# Fitting an antibody Fv to a helical face of a DUF721 protein

How does an antibody cover exposed aromatic rings while satisfying the charges beside them? This site on a DUF721 domain-containing protein from a Deltaproteobacteria bacterium sets tryptophan and tyrosines among lysines and carboxylates, which are costly to strip of water without a partner. Every structure and binding outcome described here comes from computational prediction, not measurement.

Target: MTKKRYNISSVKPAYSIISEVMGSSPWIKDGMTLGAILNNWELIAGDNHKSLKPVELKNGKLLIQVPDSVWLNDVQYYKEDLRTKINQFLGSEIVKELKFYIK

Starting Fv: VH: QVQLQQSGAELVKPGASVKLSCKASGYTSSFHFMQWVKQRPGQGLEWIGEIDLSTGFTNYNQKFKGKATLTVDTSSSTAYMQLSSLTSEDSAVYYCANHSRGSFYWGQGTTLTVSS VL: DVVMTQTPLSLPVSLGDQASISCRSSQSVVDSDGNTFVHWYLQKPGQSPKLLIYKVSNRASGVPDRFSGSGSGTDFTLKISRVEAEDLGVYFCSQKYNGTDTFGGGTKLEIK

Numbering is sequential along each chain, not by an antibody scheme. Binder residues are marked heavy or light; the others belong to the target.

## Heavy Phe33His + heavy Ser54Met

In the starting Fv, our first lead, heavy Phe33 in CDR-H1 rests against target Tyr78 and Asp81, and heavy Ser54 in CDR-H2 meets Asp47. Our model suggests that these mutations hinder recognition, so they are dropped. The mutant has no reliable pose, leaving open whether the more polar ring or the longer methionine is responsible.

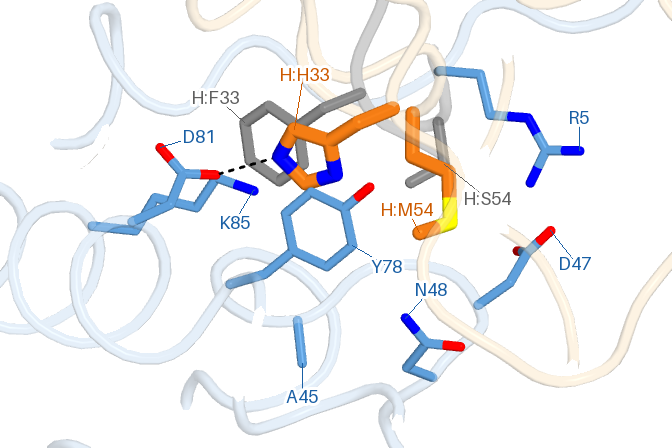
Heavy Phe33His + heavy Ser54Met near target Asp47, Tyr78 and Asp81, with old side chains gray, new ones orange and target residues blue. In every panel, a dashed line is a polar contact in that particular model; the text follows the consensus of the predictions, so the two can differ.

## Heavy Phe31Trp + light Asp31Asn + light Phe37Met

Heavy Phe31 occupies a pocket formed by target Asn48, Leu52, Trp71, Asp74, Val75 and Tyr78. In CDR-L1, light Asp31 pairs with Lys79 and light Phe37 lies against Gln76 and Tyr77. This mutant is a weaker predicted hit than the current lead, which stays. Its placement is uncertain, but pocket crowding, a neutralized salt bridge and lost aromatic packing are all plausible costs.

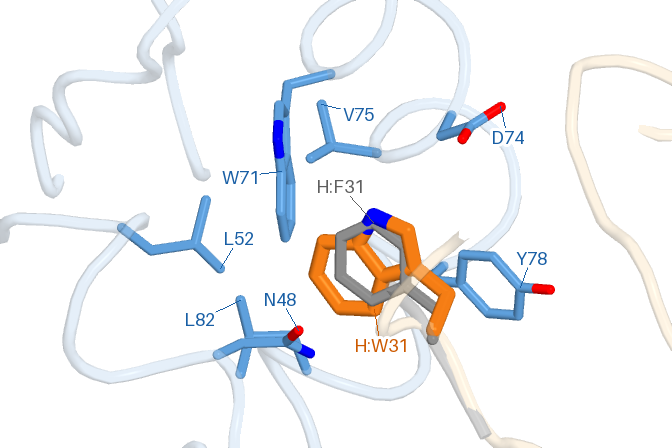
Heavy Phe31Trp among target Leu52, Trp71, Val75 and Tyr78.

## Heavy Ser29Leu + heavy Thr55Ser

Heavy Ser29 only grazes target Asp74 and Tyr78, while heavy Thr55 brushes a patch including Ile44 and Lys85. Following these mutations, the modelled complex is about equally stable, and neither is kept. The leucine finds no steady partner, but heavy Ser55 hydrogen-bonds to Lys85 and heavy Ser30 to Asp74. Losses may offset this: heavy Phe57 leaves Ile8, and heavy His99 gives up a hydrogen bond to Tyr78.

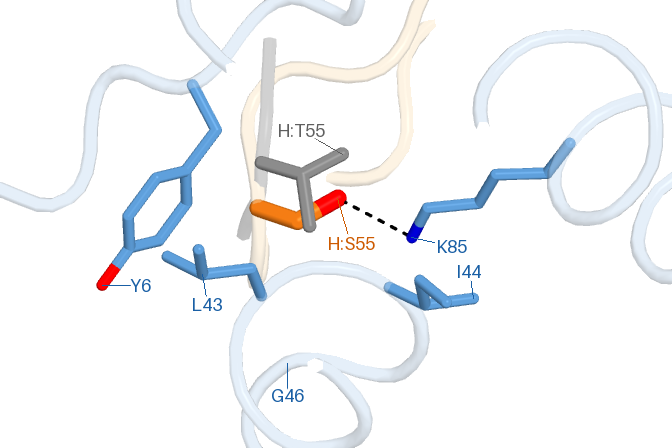
Heavy Thr55Ser beside target Ile44, Gly46 and Lys85.

## Heavy Phe31Gly + heavy Phe57Trp

Heavy Phe31 fills the pocket, and heavy Phe57 in CDR-H2 covers target Ile8, Thr84, Lys85 and Gln88. The prediction classes this mutant as strongly affinity-enhancing, and it becomes the current lead.

Heavy Trp57 lies along Asp81, Thr84 and Lys85 and hydrogen-bonds to Gln88, which a phenyl ring cannot do. The glycine largely vacates the pocket, but heavy Ser29 now engages Asn48 and Trp71, and heavy Ser30 bonds to Asp74. The gain could come from the indole, the adjusted loop or both.

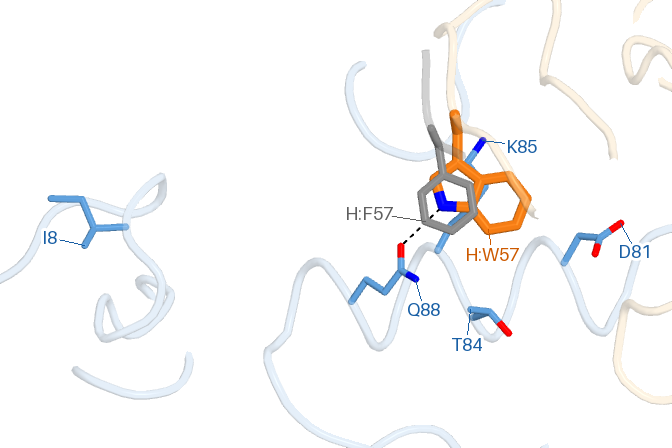
Heavy Phe57Trp beside target Asp81, Thr84, Lys85 and Gln88.

## Heavy Ser30Thr + heavy Trp57Phe + heavy Gly102Ser

Heavy Ser30 touches target Trp71 and bonds to Asp74, heavy Trp57 bonds to Gln88, and heavy Gly102 in CDR-H3 makes a backbone hydrogen bond with Asp74. Our model suggests that this combination severely hinders recognition, and it is discarded. No dependable pose emerges. Two mutations enlarge partners of Asp74, so crowding there is possible, alongside loss of the indole.

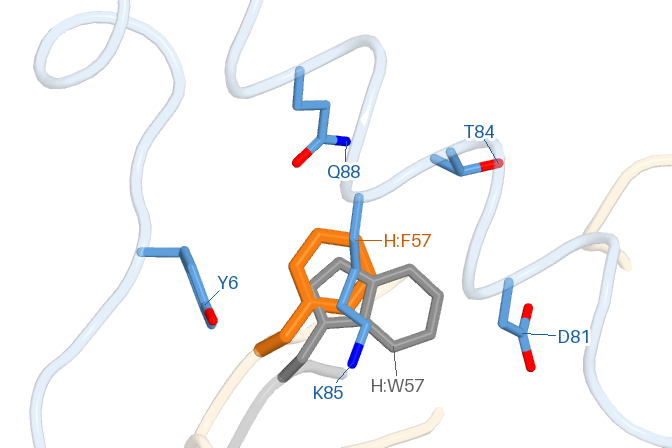
Heavy Trp57Phe near target Thr84, Lys85 and Gln88.

## Heavy Ser30Lys + light Gly99Ala

Heavy Ser30 sits against target Trp71 and Asp74, while light Gly99 in CDR-L3 scarcely reaches Glu80 and Asp81. The binder with both mutations is a comparable predicted hit, so the current lead stays. The lysine turns to Asp47 and the alanine meets Glu80 and Asp81, perhaps compensating for lost contacts with Trp71 and Asp74.

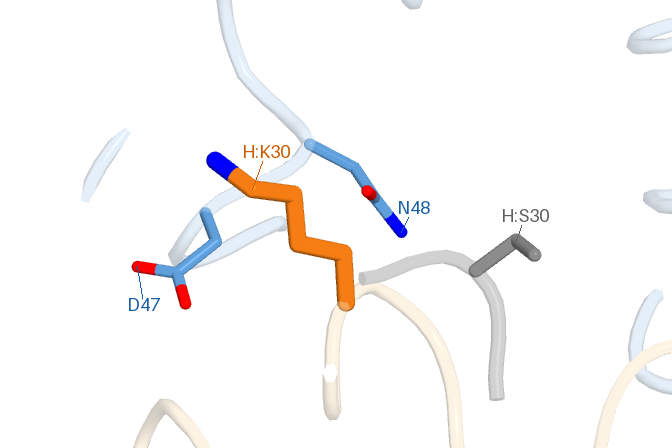
Heavy Ser30Lys near target Asp47 and Asn48, with the old binder superimposed on the new pose.

## Heavy Gly31Phe + light Asp101Ser

Heavy Gly31 makes only glancing contact with target Asp74 and Tyr78, as light Asp101 in CDR-L3 does with Tyr77. Following these mutations, the complex is predicted to be more stable, and both are carried forward. The restored ring contacts Asn48, Leu52, Trp71, Val75 and Tyr78, while the serine remains peripheral. Refilling a largely hydrophobic pocket is the natural explanation, though the removed charge may also contribute.

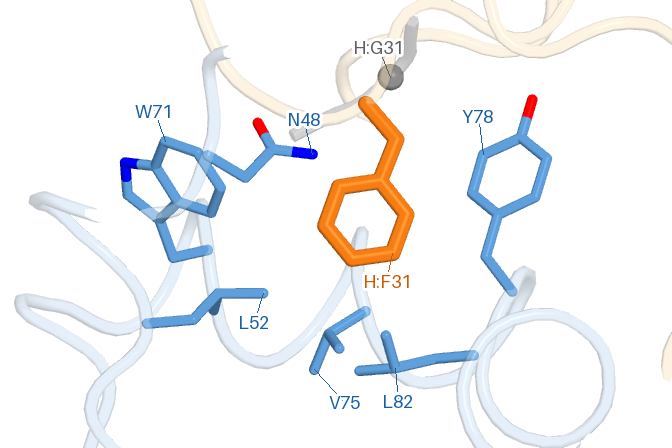
Heavy Gly31Phe among target Asn48, Leu52, Trp71, Val75 and Tyr78.

## Heavy Ser30Gly + light Asn58Glu + light Lys96Arg

Heavy Ser30 still bonds to target Asp74, light Asn58 in CDR-L2 has no steady partner, and light Lys96 in CDR-L3 leans on Tyr77 while pairing with Asp81. The computed classification is affinity-enhancing, making this mutant the current lead. Arginine keeps both lysine contacts, glycine gives up the hydrogen bond, and glutamate stays off the target. These contacts do not explain the gain.

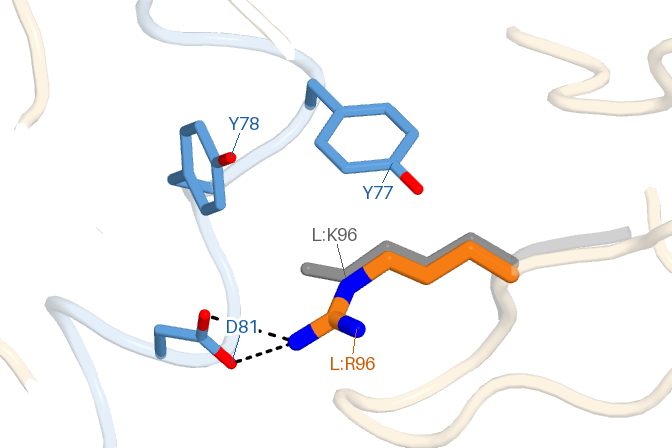
Light Lys96Arg beside target Tyr77, Tyr78 and Asp81.

## Heavy Phe33Ile + heavy Glu50Asp

Heavy Phe33 now spans target Tyr78, Asp81 and Lys85, and heavy Glu50 in CDR-H2 sits near the like-charged Asp81. Our model suggests that the pair greatly hinders recognition, so the lead is unchanged. Isoleucine reaches only Tyr78, and the shorter acid remains close to Asp81. The mutant probably sacrifices broad ring packing without relieving the repulsion.

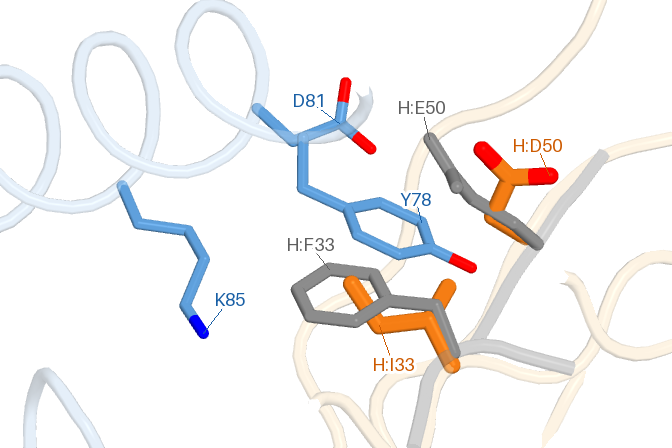
Heavy Phe33Ile + heavy Glu50Asp near target Tyr78, Asp81 and Lys85.

## Heavy Phe31His + light Asn98Lys

Heavy Phe31 is seated in its pocket, while light Asn98 in CDR-L3 skims target Glu80. This binder is a weaker predicted hit than the current lead and is set aside. Histidine hydrogen-bonds to Asn48 and retains Tyr78, but loses Leu52, Trp71, Asp74 and Val75; the lysine forms no salt bridge. A polar bond seems poor compensation for that packing.

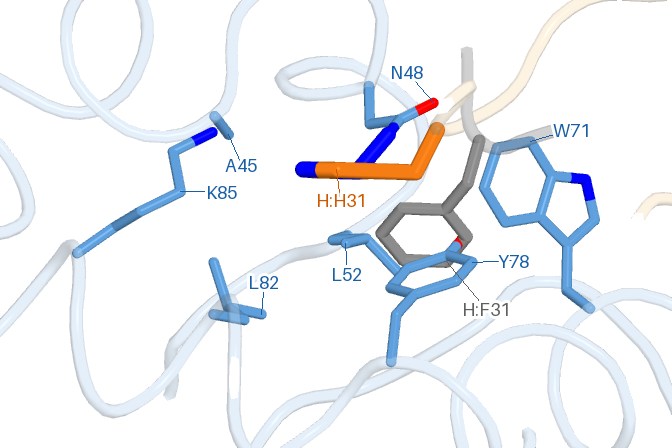
Heavy Phe31His among target Asn48, Leu52, Trp71 and Tyr78.

## Heavy Phe31Tyr + heavy Gln35Asp + light Arg96Tyr

Heavy Phe31 contacts the pocket walls, heavy Gln35 lightly touches target Tyr78, and light Arg96 holds Tyr77 and Asp81. Following these mutations, the complex is expected to be far less stable, and none is retained. Without a trustworthy pose, we can only infer the costs: a hydroxyl in a nonpolar pocket, another acid and a missing salt bridge.

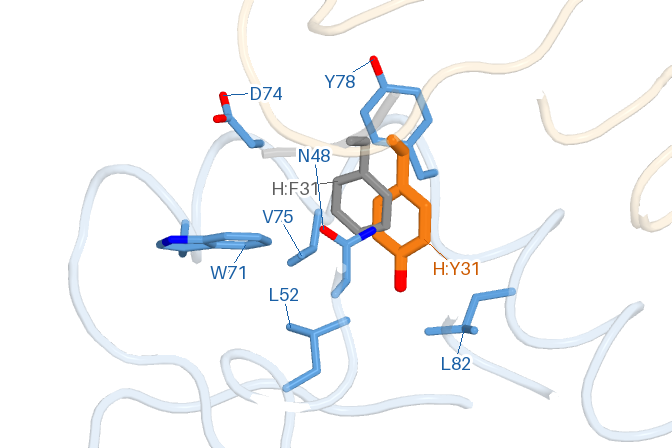
Heavy Phe31Tyr among target Leu52, Trp71, Val75 and Tyr78.

## Heavy Gly30Ile + heavy His99Ile

Heavy Gly30 lies loosely by target Asn48, Trp71 and Asp74. Heavy His99 in CDR-H3 rests on Tyr77 and makes a backbone hydrogen bond with Tyr78. The prediction classes this mutant as strongly affinity-reducing, so it is dropped.

Heavy Ile30 engages those loose neighbours, but heavy Phe31 loses Trp71 and heavy Ser54 loses its bond to Asp47. Heavy Ile99 keeps the backbone bond but not the Tyr77 packing. The new contacts may come at the expense of better ones.

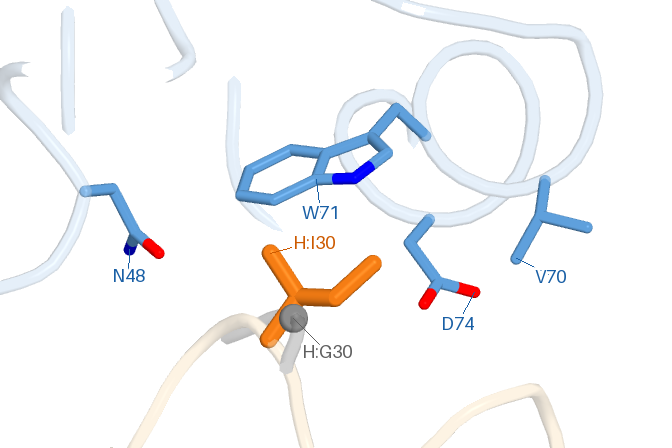
Heavy Gly30Ile beside target Asn48, Trp71 and Asp74.

## Heavy Asp52Pro + light Gly99His

Heavy Asp52 in CDR-H2 forms a salt bridge with target Lys85, and light Gly99 sits at the fringe of Glu80 and Asp81. Our model suggests that these mutations sharply hinder recognition, and the lead stands. The mutant cannot be placed reliably. Proline removes the charge and may distort the loop, while histidine may be too bulky.

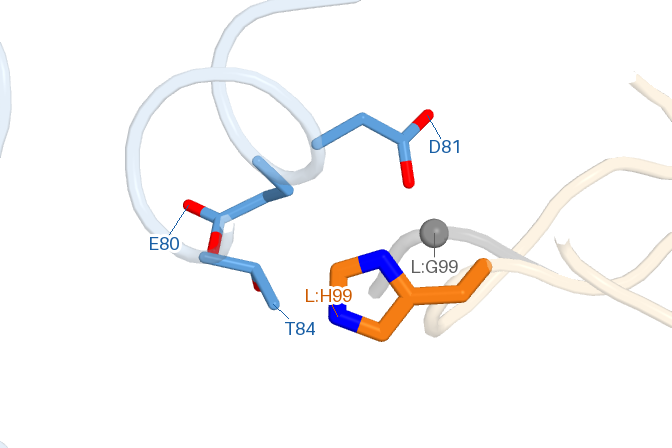
Light Gly99His near target Glu80, Asp81 and Thr84.

## Heavy His32Asn + heavy Phe33Tyr + heavy Trp57Phe

Heavy His32 grazes target Asp47, heavy Phe33 covers Tyr78, Asp81 and Lys85, and heavy Trp57 bonds to Gln88. This binder is predicted to be a comparable hit and does not replace the current lead.

The asparagine has no steady contact, and heavy Phe57 keeps the packing but loses the Gln88 bond. New hydrogen bonds to Asp81 from heavy Tyr33 and heavy Asn59 may compensate. Tryptophan therefore appears dispensable in this setting.

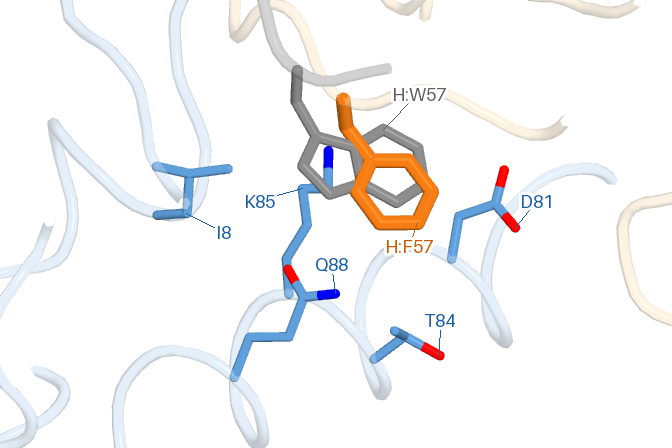
Heavy Trp57Phe beside target Asp81, Thr84, Lys85 and Gln88.

## Heavy Thr55Gly + light Gly99Asn

Heavy Thr55 brushes target Leu43 through Gly46 and Lys85, while light Gly99 just reaches Glu80 and Asp81. The computed classification is affinity-reducing, and neither mutation is kept. Asparagine contacts both acids and bonds to Thr84, but the new glycine disengages, heavy Ser54 loses its bond to the Asp47 backbone, and heavy Phe31 loses Asp74. A looser CDR-H2 may outweigh the added contacts.

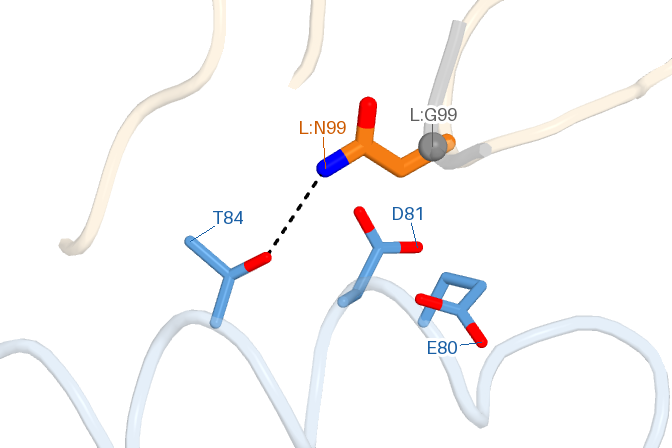
Light Gly99Asn beside target Glu80, Asp81 and Thr84.

## Heavy Ser29Thr + heavy His99Tyr + light Asn98Asp

Heavy Ser29 and light Asn98 lie at the edges of target Trp71 and Glu80, respectively, while heavy His99 engages Tyr77 and Tyr78. Following these mutations, the modelled complex is about equally stable, so the lead remains. Tyrosine reproduces the histidine contacts, suggesting that either ring serves. Threonine stays marginal, and aspartate brings a like charge near Glu80 without an evident net penalty.

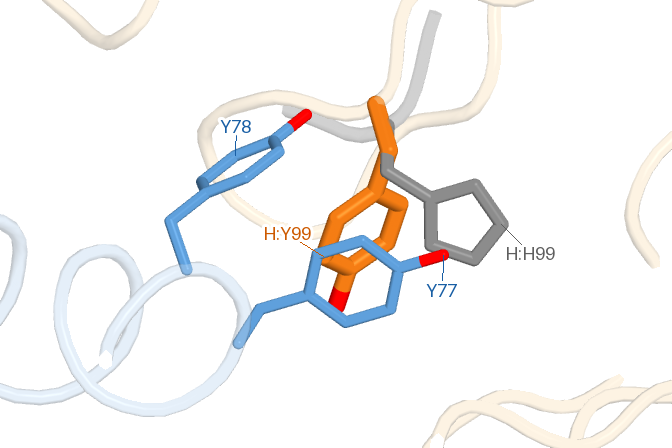
Heavy His99Tyr beside target Tyr77 and Tyr78.

## What the target wants from a binder

The best design carries heavy Ser30Gly + heavy Phe57Trp + light Asn58Glu + light Lys96Arg + light Asp101Ser. It is predicted to bind far better than the start, with a confidently modelled interface.

Final Fv: VH: QVQLQQSGAELVKPGASVKLSCKASGYTSGFHFMQWVKQRPGQGLEWIGEIDLSTGWTNYNQKFKGKATLTVDTSSSTAYMQLSSLTSEDSAVYYCANHSRGSFYWGQGTTLTVSS VL: DVVMTQTPLSLPVSLGDQASISCRSSQSVVDSDGNTFVHWYLQKPGQSPKLLIYKVSERASGVPDRFSGSGSGTDFTLKISRVEAEDLGVYFCSQRYNGTSTFGGGTKLEIK

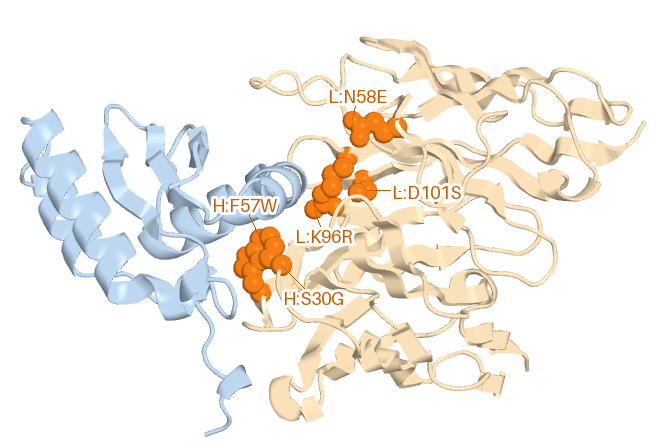
The final complex, with the target pale blue, the binder pale orange and side chains that differ from the start as orange spheres.

The predictions favor an aromatic core. Phenylalanine at heavy 31 suits the pocket around target Leu52, Trp71 and Val75. Glycine is accommodated there, whereas tryptophan, histidine and tyrosine appear only in losing combinations. Heavy 33 takes phenylalanine or tyrosine against Tyr78, and heavy 99 histidine or tyrosine against Tyr77, which light Phe37 also covers. Heavy 57 supplies a ring over Thr84 and Lys85, with tryptophan adding a bond to Gln88.

Around this core, the favored designs keep complementary charges: heavy Asp52 for target Lys85, light Asp31 and light Asp33 for the Lys79 and Lys99 patch, and arginine or lysine at light 96 for Asp81. Small residues suit light 99, and threonine or serine suits heavy 55.

Because every mutant combines changes, these preferences remain inferences. On balance, the predictions argue against removing salt bridges, replacing core rings with isoleucine, putting β-branched residues at heavy 30, or gaining peripheral contacts at the expense of established ones.